Side-chain replacements in a minibinder against FAD-dependent thymidylate synthase

The target is FAD-dependent thymidylate synthase from Clostridia.

Target sequence: MRVTLIDRTPVDVLFKAAAMPYQSRPTEGLVKRVWESGHRSIARHGMASFLVEGVSQSLLKQLSRHPHVNLTVKSARYCSFEDTECVVPPSLKWQDRLEYADDYNTIMIIYEKWNRREGYTEPERREMAKLMLPLGSTTSLVISGNFQALYEFLQLRLCKRAEWEIRKMAGQMAEVLKDQVPVIFENLGCKGDELSYCPETHGACGKHPKKPA

Starting binder sequence: MSRRFREANENYITEEEYRRALRVLRRLGESGIVKEPEDDPDVARLMQMLRRAFRGRPIDRAEFLRILERLERL

The predicted pose of the binder on its target:
Amino acid sequence: MRVTLIDRTPVDVLFKAAAMPYQSRPTEGLVKRVWESGHRSIARHGMASFLVEGVSQSLLKQLSRHPHVNLTVKSARYCSFEDTECVVPPSLKWQDRLEYADDYNTIMIIYEKWNRREGYTEPERREMAKLMLPLGSTTSLVISGNFQALYEFLQLRLCKRAEWEIRKMAGQMAEVLKDQVPVIFENLGCKGDELSYCPETHGACGKHPKKPA
Amino acid sequence: MSRRFREANENYITEEEYRRALRVLRRLGESGIVKEPEDDPDVARLMQMLRRAFRGRPIDRAEFLRILERLERL
Repeated sequence: MRVTLIDRTPVDVLFKAAAMPYQSRPTEGLVKRVWESGHRSIARHGMASFLVEGVSQSLLKQLSRHPHVNLTVKSARYCSFEDTECVVPPSLKWQDRLEYADDYNTIMIIYEKWNRREGYTEPERREMAKLMLPLGSTTSLVISGNFQALYEFLQLRLCKRAEWEIRKMAGQMAEVLKDQVPVIFENLGCKGDELSYCPETHGACGKHPKKPA
Repeated sequence: MSRRFREANENYITEEEYRRALRVLRRLGESGIVKEPEDDPDVARLMQMLRRAFRGRPIDRAEFLRILERLERL
């Protein structure tokens, strides 16, 4: 998995936006106070875009459930997935890694067969082959959003109950944003980190106490 | 699958030899004799050679057999 920042809005945009209602000096301190007070819509004036590589098709399905982030993905309709590797889950024991990868490559021989099937047009071959593509096959995408949308997305996916792959991607994105836009992201964590208690009733990781009565 | 494995020579192993090596790695991990591949340099090296062999790339067959035979005795 590789997560690379493409670009982000300069933080001065947020400083100017936060100062506008009062005609005050545009400062980082003002943005921080506005954000911490719960007036988080100010962060919608900033955006960031990330290149994400070496992630599974399964991850894309989870990302599509987030309506406030924008996704552009490598298309199985227009691109060949021949020569792609499989994402390896952390539960896979070391002694099974090679056999798992080899079985993936065996499945990809079937993908290649239908991706090259004579007697069909190229669009028809892509259509048939993509249905043979396992969820573990690697792909790439661009993910973008405004700073508030990214904060909310990352806060949800940093929880230990999120699947390992989307949580790992969220962790790498959060690390970059904490470095680049600390005024918004320096305290980003799971819901338990923000609330000082875990809002979940089951499957809690134990990092935070249960919700007070 | 058969296109990636050839008759044995100094640079290639058979599919049977490849599968034999996979069974040894599974046994060593399941039994706990090897907890991580980094704990035994021969396990790490064998895994590297198996990746190359599966891709149809040449490997040192004498080294492969020496390593495999040692790991079978663990």

All structures and changes in binding described here are computed, and none has been checked by experiment.

1. The first mutant combines G29L and V34I, and the modelled interaction gets weaker. In the starting design, which remains the baseline, Gly29 grazes target Trp94 and Gln95, while Val34 rests against Trp94 and forms a backbone hydrogen bond to it. The mutant cannot be placed reliably, so crowding by the larger side chains is only a possible explanation.

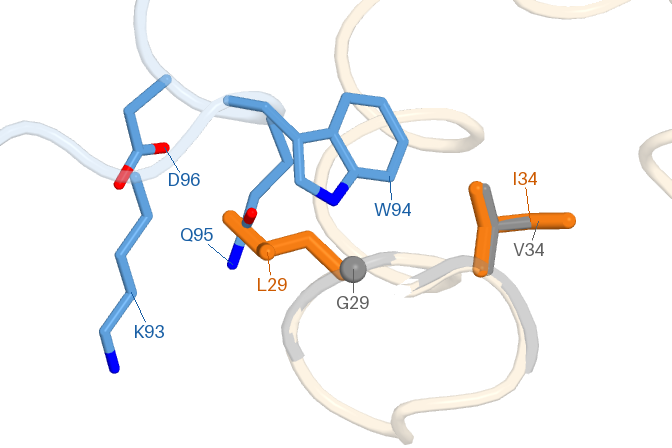
G29L and V34I overlaid on the earlier pose near target Trp94 and Gln95, with old side chains gray, new ones orange and target residues blue. In every panel, a dashed line is a polar contact in that particular model; some don't hold up in repeat predictions, and the text doesn't count them.

2. L22R with E30D is predicted to be neutral, leaving the baseline unchanged. Binder position 22 gives up nonpolar contact with target Leu98 for salt bridges to Glu99 and Asp102, and binder Asp30 gains a hydrogen bond to target Gln95. The polar gains may merely repay the lost packing.

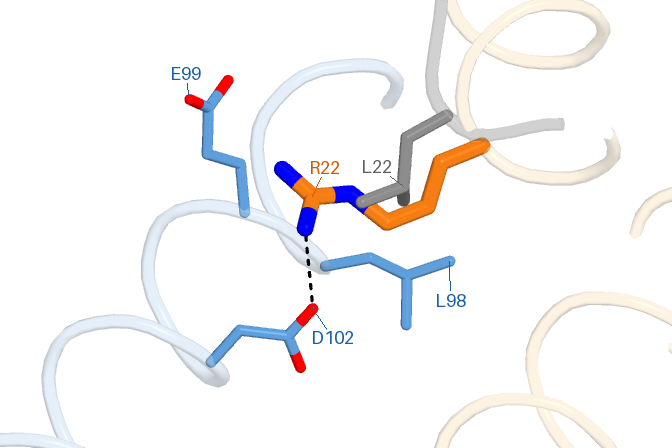
L22R beside target Leu98, Glu99 and Asp102.

3. With R4Y and R26Q, predicted binding stays about level, and neither is kept. Binder Tyr4, like the arginine before it, only skims the target. Gln26 loses the salt bridge to target Asp96, while binder Arg19 takes over from Tyr18 as the polar partner of target Asp102, perhaps in compensation.

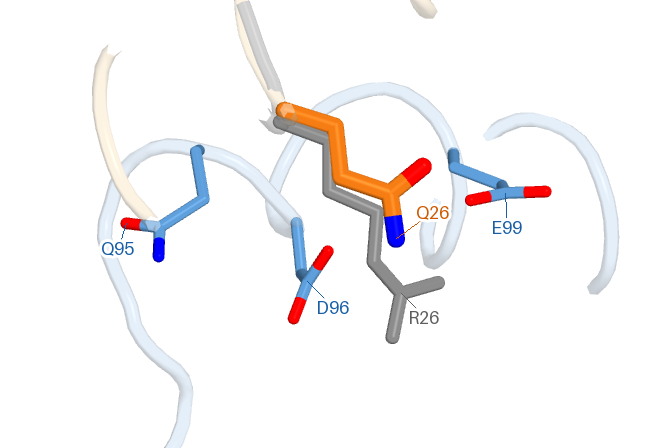
R26Q near target Gln95, Asp96 and Glu99.

4. The I33A and E69D mutant is expected to bind much like the baseline, which stands. Neither position makes lasting contact with the target before or after replacement, which probably explains the indifference.

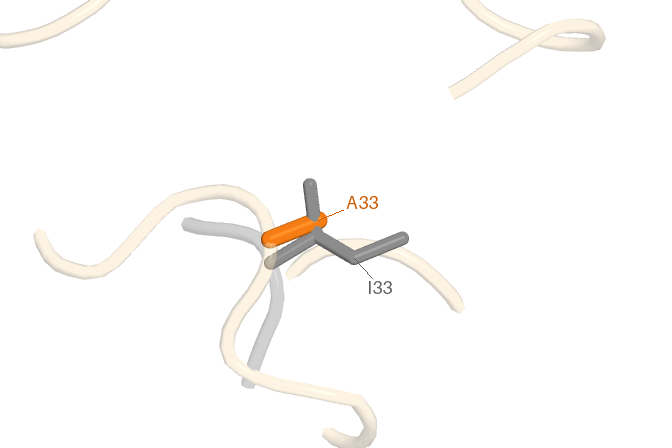
I33A, with no target residue close enough to draw.

5. Pairing V43A with F54Q is predicted to be neutral, and the pair is set aside. Binder Ala43 no longer reaches target Trp94. Where Phe54 lay against target Asp102 and Asn105, Gln54 hydrogen-bonds to Asp102 and the Leu98 backbone, so a better polar match may offset the lost nonpolar contact.

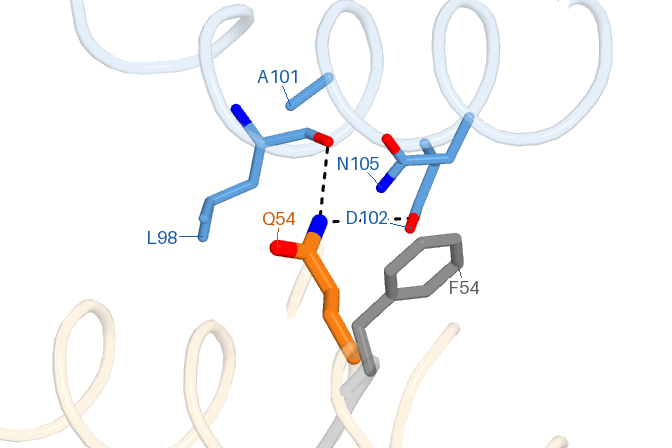
F54Q among target Leu98, Ala101, Asp102 and Asn105.

6. R26Q together with M47L leaves the modelled interaction about the same, and the baseline holds. Gln26 exchanges the salt bridge with target Asp96 for a hydrogen bond to Glu99. Leu47 keeps target Trp94 but loses Leu98, as does binder Arg51. New salt bridges from binder Arg4 and Arg19 to target Asp102 may balance these losses.

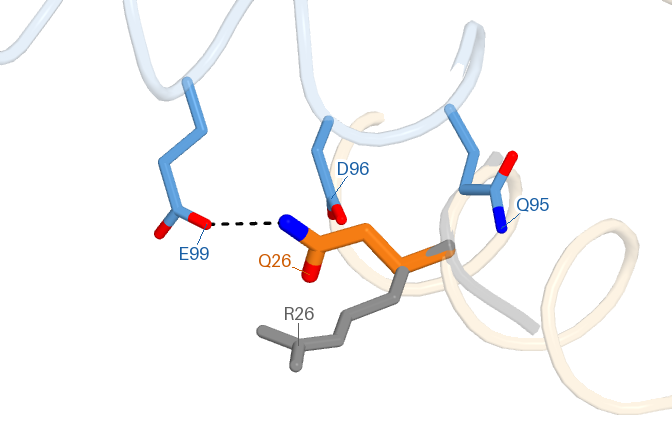
R26Q alongside target Gln95, Asp96 and Glu99.

7. The mutant carrying S2R and Y18F is expected to be a stronger binder and becomes the baseline. Ser2 had no stable partner, whereas Arg2 hydrogen-bonds to the backbone of target Glu82 and Thr84 and lies along Asn105, Met108 and Ile109. Phe18 still touches target Asp102 but lacks the hydroxyl that bonded to it, and binder Arg19 now pairs with that carboxylate. The new anchor in the N-terminal loop is a plausible cause, although the replacements are not tested separately.

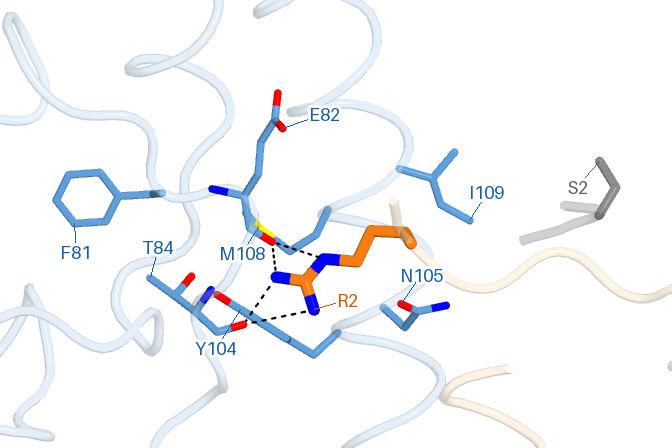
S2R near target Glu82, Thr84, Asn105 and Met108, with the old binder overlaid on the new pose.

8. R3A plus R26P is predicted to be strongly deleterious and is discarded. Both binder arginines make only glancing contacts, Arg3 near target Asn105 and Arg26 near target Asp96, and the mutant has no dependable binding geometry. Proline lacks the amide hydrogen that a helix needs, so it may distort the binder's first helix.

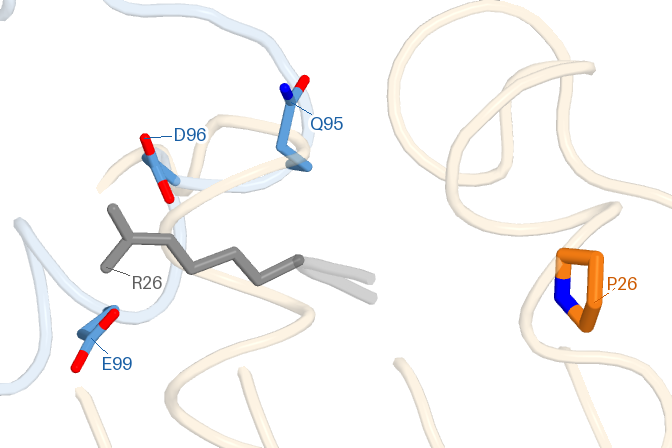
R26P overlaid on the earlier pose by target Gln95, Asp96 and Glu99.

9. With R3P and E15H, the modelled interaction gets stronger, and both join the baseline. Pro3 makes a backbone hydrogen bond to target Asn105, which Arg3 only brushed. His15 contacts and hydrogen-bonds to target Asp102, where Glu15 had no partner. Binder Arg2 also bonds to Asn105, and Arg4 engages target Ile109 and Glu112. Proline may steady the loop, while histidine removes a negative charge near an acidic surface.

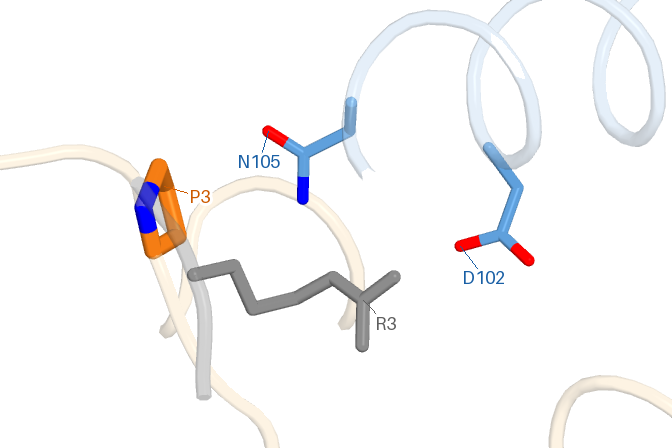
R3P beside target Asp102 and Asn105.

10. R19H and L25H give what is expected to be a much weaker binder, and both are dropped. In the baseline, Arg19 forms salt bridges with target Glu99, Asp102 and Asp103, and Leu25 leans on target Trp94. The mutant's placement is uncertain, but histidine, polar and mostly uncharged, probably substitutes poorly in either role.

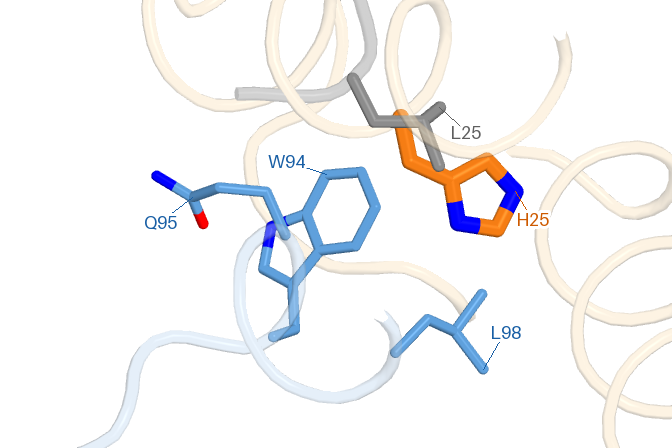
L25H near target Trp94, Gln95 and Leu98.

11. On introducing R26Y and K35F, the modelled interaction gets much weaker, so the baseline stays. Tyr26 remains at the fringe of target Gln95 and Asp96, and Phe35 preserves the backbone hydrogen bond to target Trp94. Binder Glu30 even gains polar contacts with target Lys93 and Gln95. These contacts do not explain the large decline.

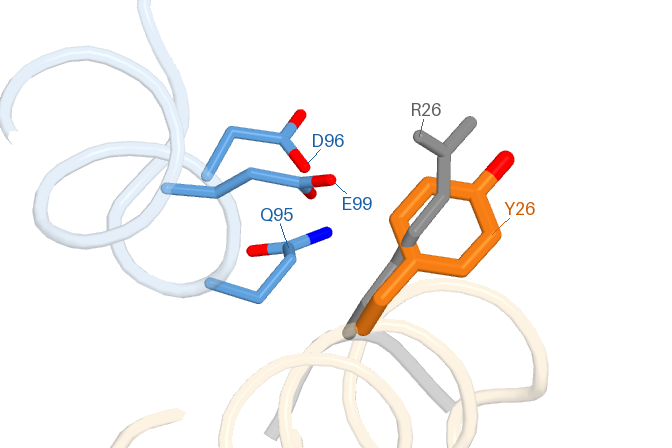
R26Y by target Gln95, Asp96 and Glu99.

12. F5L with R51Q is predicted to be deleterious and is not retained. Locally, little changes: position 5 loses a faint contact with target Asp102, and Gln51 settles against target Leu98. However, binder Arg2 loses hydrogen bonds to target Thr84, Asn105 and Glu112, which suggests an indirect disturbance of the N-terminal loop.

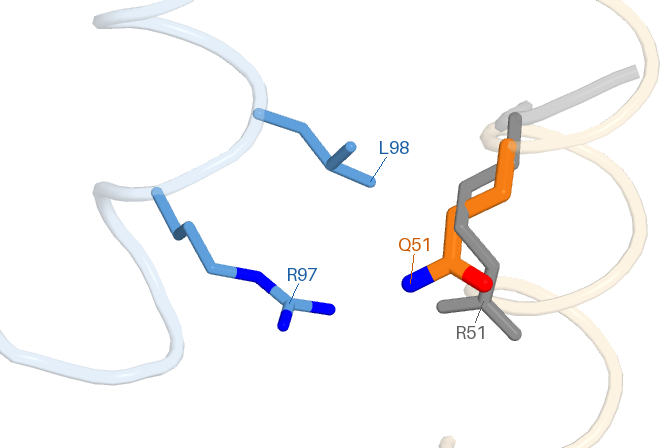
R51Q next to target Arg97 and Leu98.

13. The R2K and F18S mutant is expected to be a weaker binder and is passed over. Lys2 keeps none of the arginine's contacts, and Ser18 loses touch with target Asp102. Binder Pro3 and Arg4 also release their partners, though Arg4 finds target Asp102 and Thr106 instead. Lysine's single amino group probably cannot reproduce the guanidinium's hydrogen bonding, but removing the ring at position 18 may also matter.

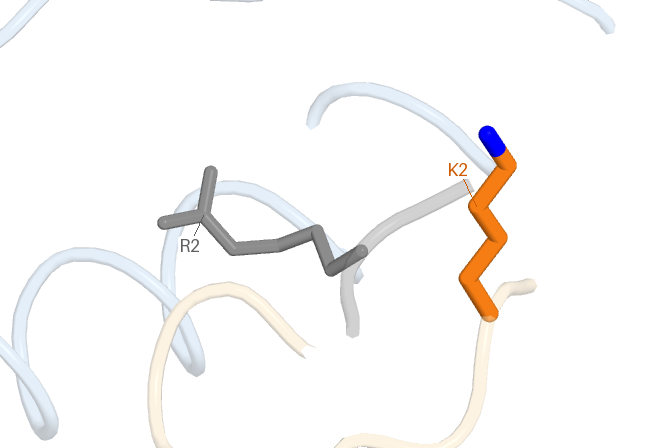
R2K with the old binder overlaid on the new pose and no target residue near enough to draw.

14. Combining F5R and L22K is predicted to be highly deleterious, and the baseline is kept. Binder Phe5 lightly touches target Asp102 and Leu22 covers target Leu98 and Glu99, but the mutant yields no trustworthy complex. Since arginine at position 22 was tolerated in mutant 2, positive charge there is not a sufficient explanation.

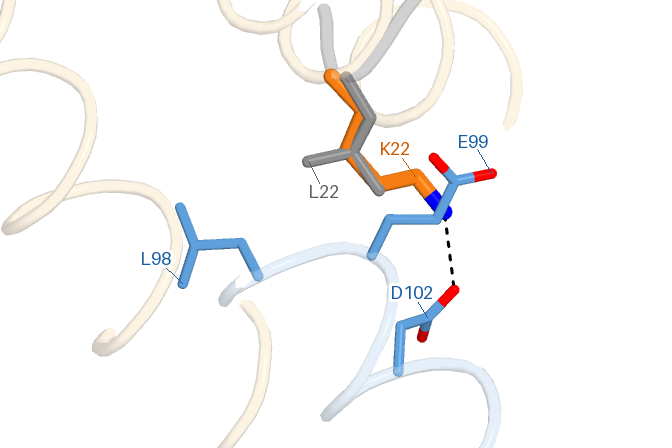
L22K beside target Leu98, Glu99 and Asp102.

15. The pair R51E and F54R is predicted to be beneficial and enters the baseline. On the binder's second helix, Arg51 scarcely met target Leu98, whereas Glu51 sits against it and forms a salt bridge with target Arg97. Arg54 keeps the phenylalanine's contact with target Ala101, gives up Asp102 and Asn105, and pairs with Glu85. Matching each target charge with its opposite likely underlies the joint gain.

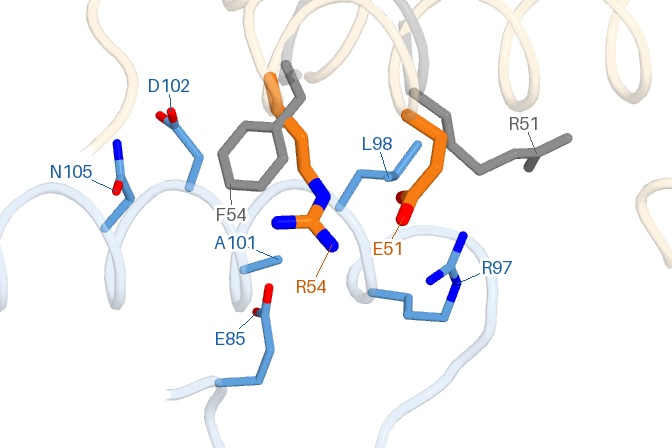
R51E and F54R with target Glu85, Arg97, Leu98 and Ala101.

16. With R2W and P37Y, the modelled interaction gets weaker, and neither is adopted. Tyr37 contacts target Trp94 as proline did. Trp2 lies broadly against the target but forfeits the hydrogen bonds to Glu82, Thr84 and Asn105. Binder Pro3 also loses its bond to Asn105, and Arg26 its salt bridge to target Asp96. Bulk seems a poor substitute for arginine's polar contacts, though Tyr37 may share the cost.

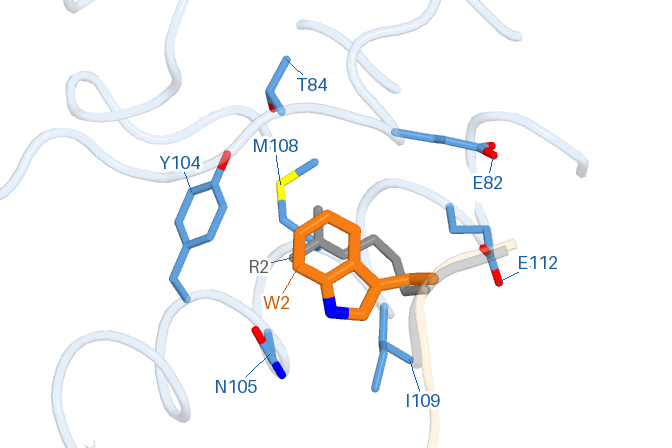
R2W among target Glu82, Thr84, Tyr104, Asn105, Met108 and Glu112.

The best design overall carries S2R, R3P, E15H, Y18F, R51E and F54R, and is expected to be a much stronger binder than the starting design, with a confidently modelled interface.

Final sequence: MRPRFREANENYITHEEFRRALRVLRRLGESGIVKEPEDDPDVARLMQMLERARRGRPIDRAEFLRILERLERL

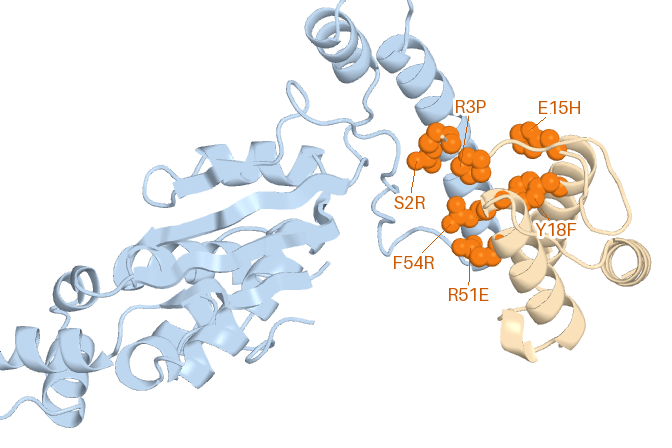
The final complex, with the target pale blue, the binder pale orange and side chains that differ from the start as orange spheres.

The predictions favor a binder that combines a nonpolar patch with well-placed polar anchors, although paired replacements leave individual contributions uncertain. Target Trp94 and Leu98 are covered by binder Leu22, Val34, Pro37, Val43, Met47 and Leu50, with a backbone hydrogen bond from Lys35. In the binder's N-terminal loop, the preference is for Arg2 to reach the backbone of target Glu82 and Thr84, followed by Pro3 at target Asn105 and Arg4 at target Glu112. Target Asp102 is met by a hydrogen-bonding histidine at binder position 15 and an aromatic ring at 18. On the second helix, an acid at 51 and a base at 54 complement target Arg97 and Glu85.

The predictions disfavor mutants that exchange binder Arg2 for lysine or tryptophan, put proline or tyrosine at 26, replace Phe5, enlarge positions 29 and 34 together, or place histidine at both 19 and 25. Trading one contact for another, or altering residues away from the target, brings little predicted change.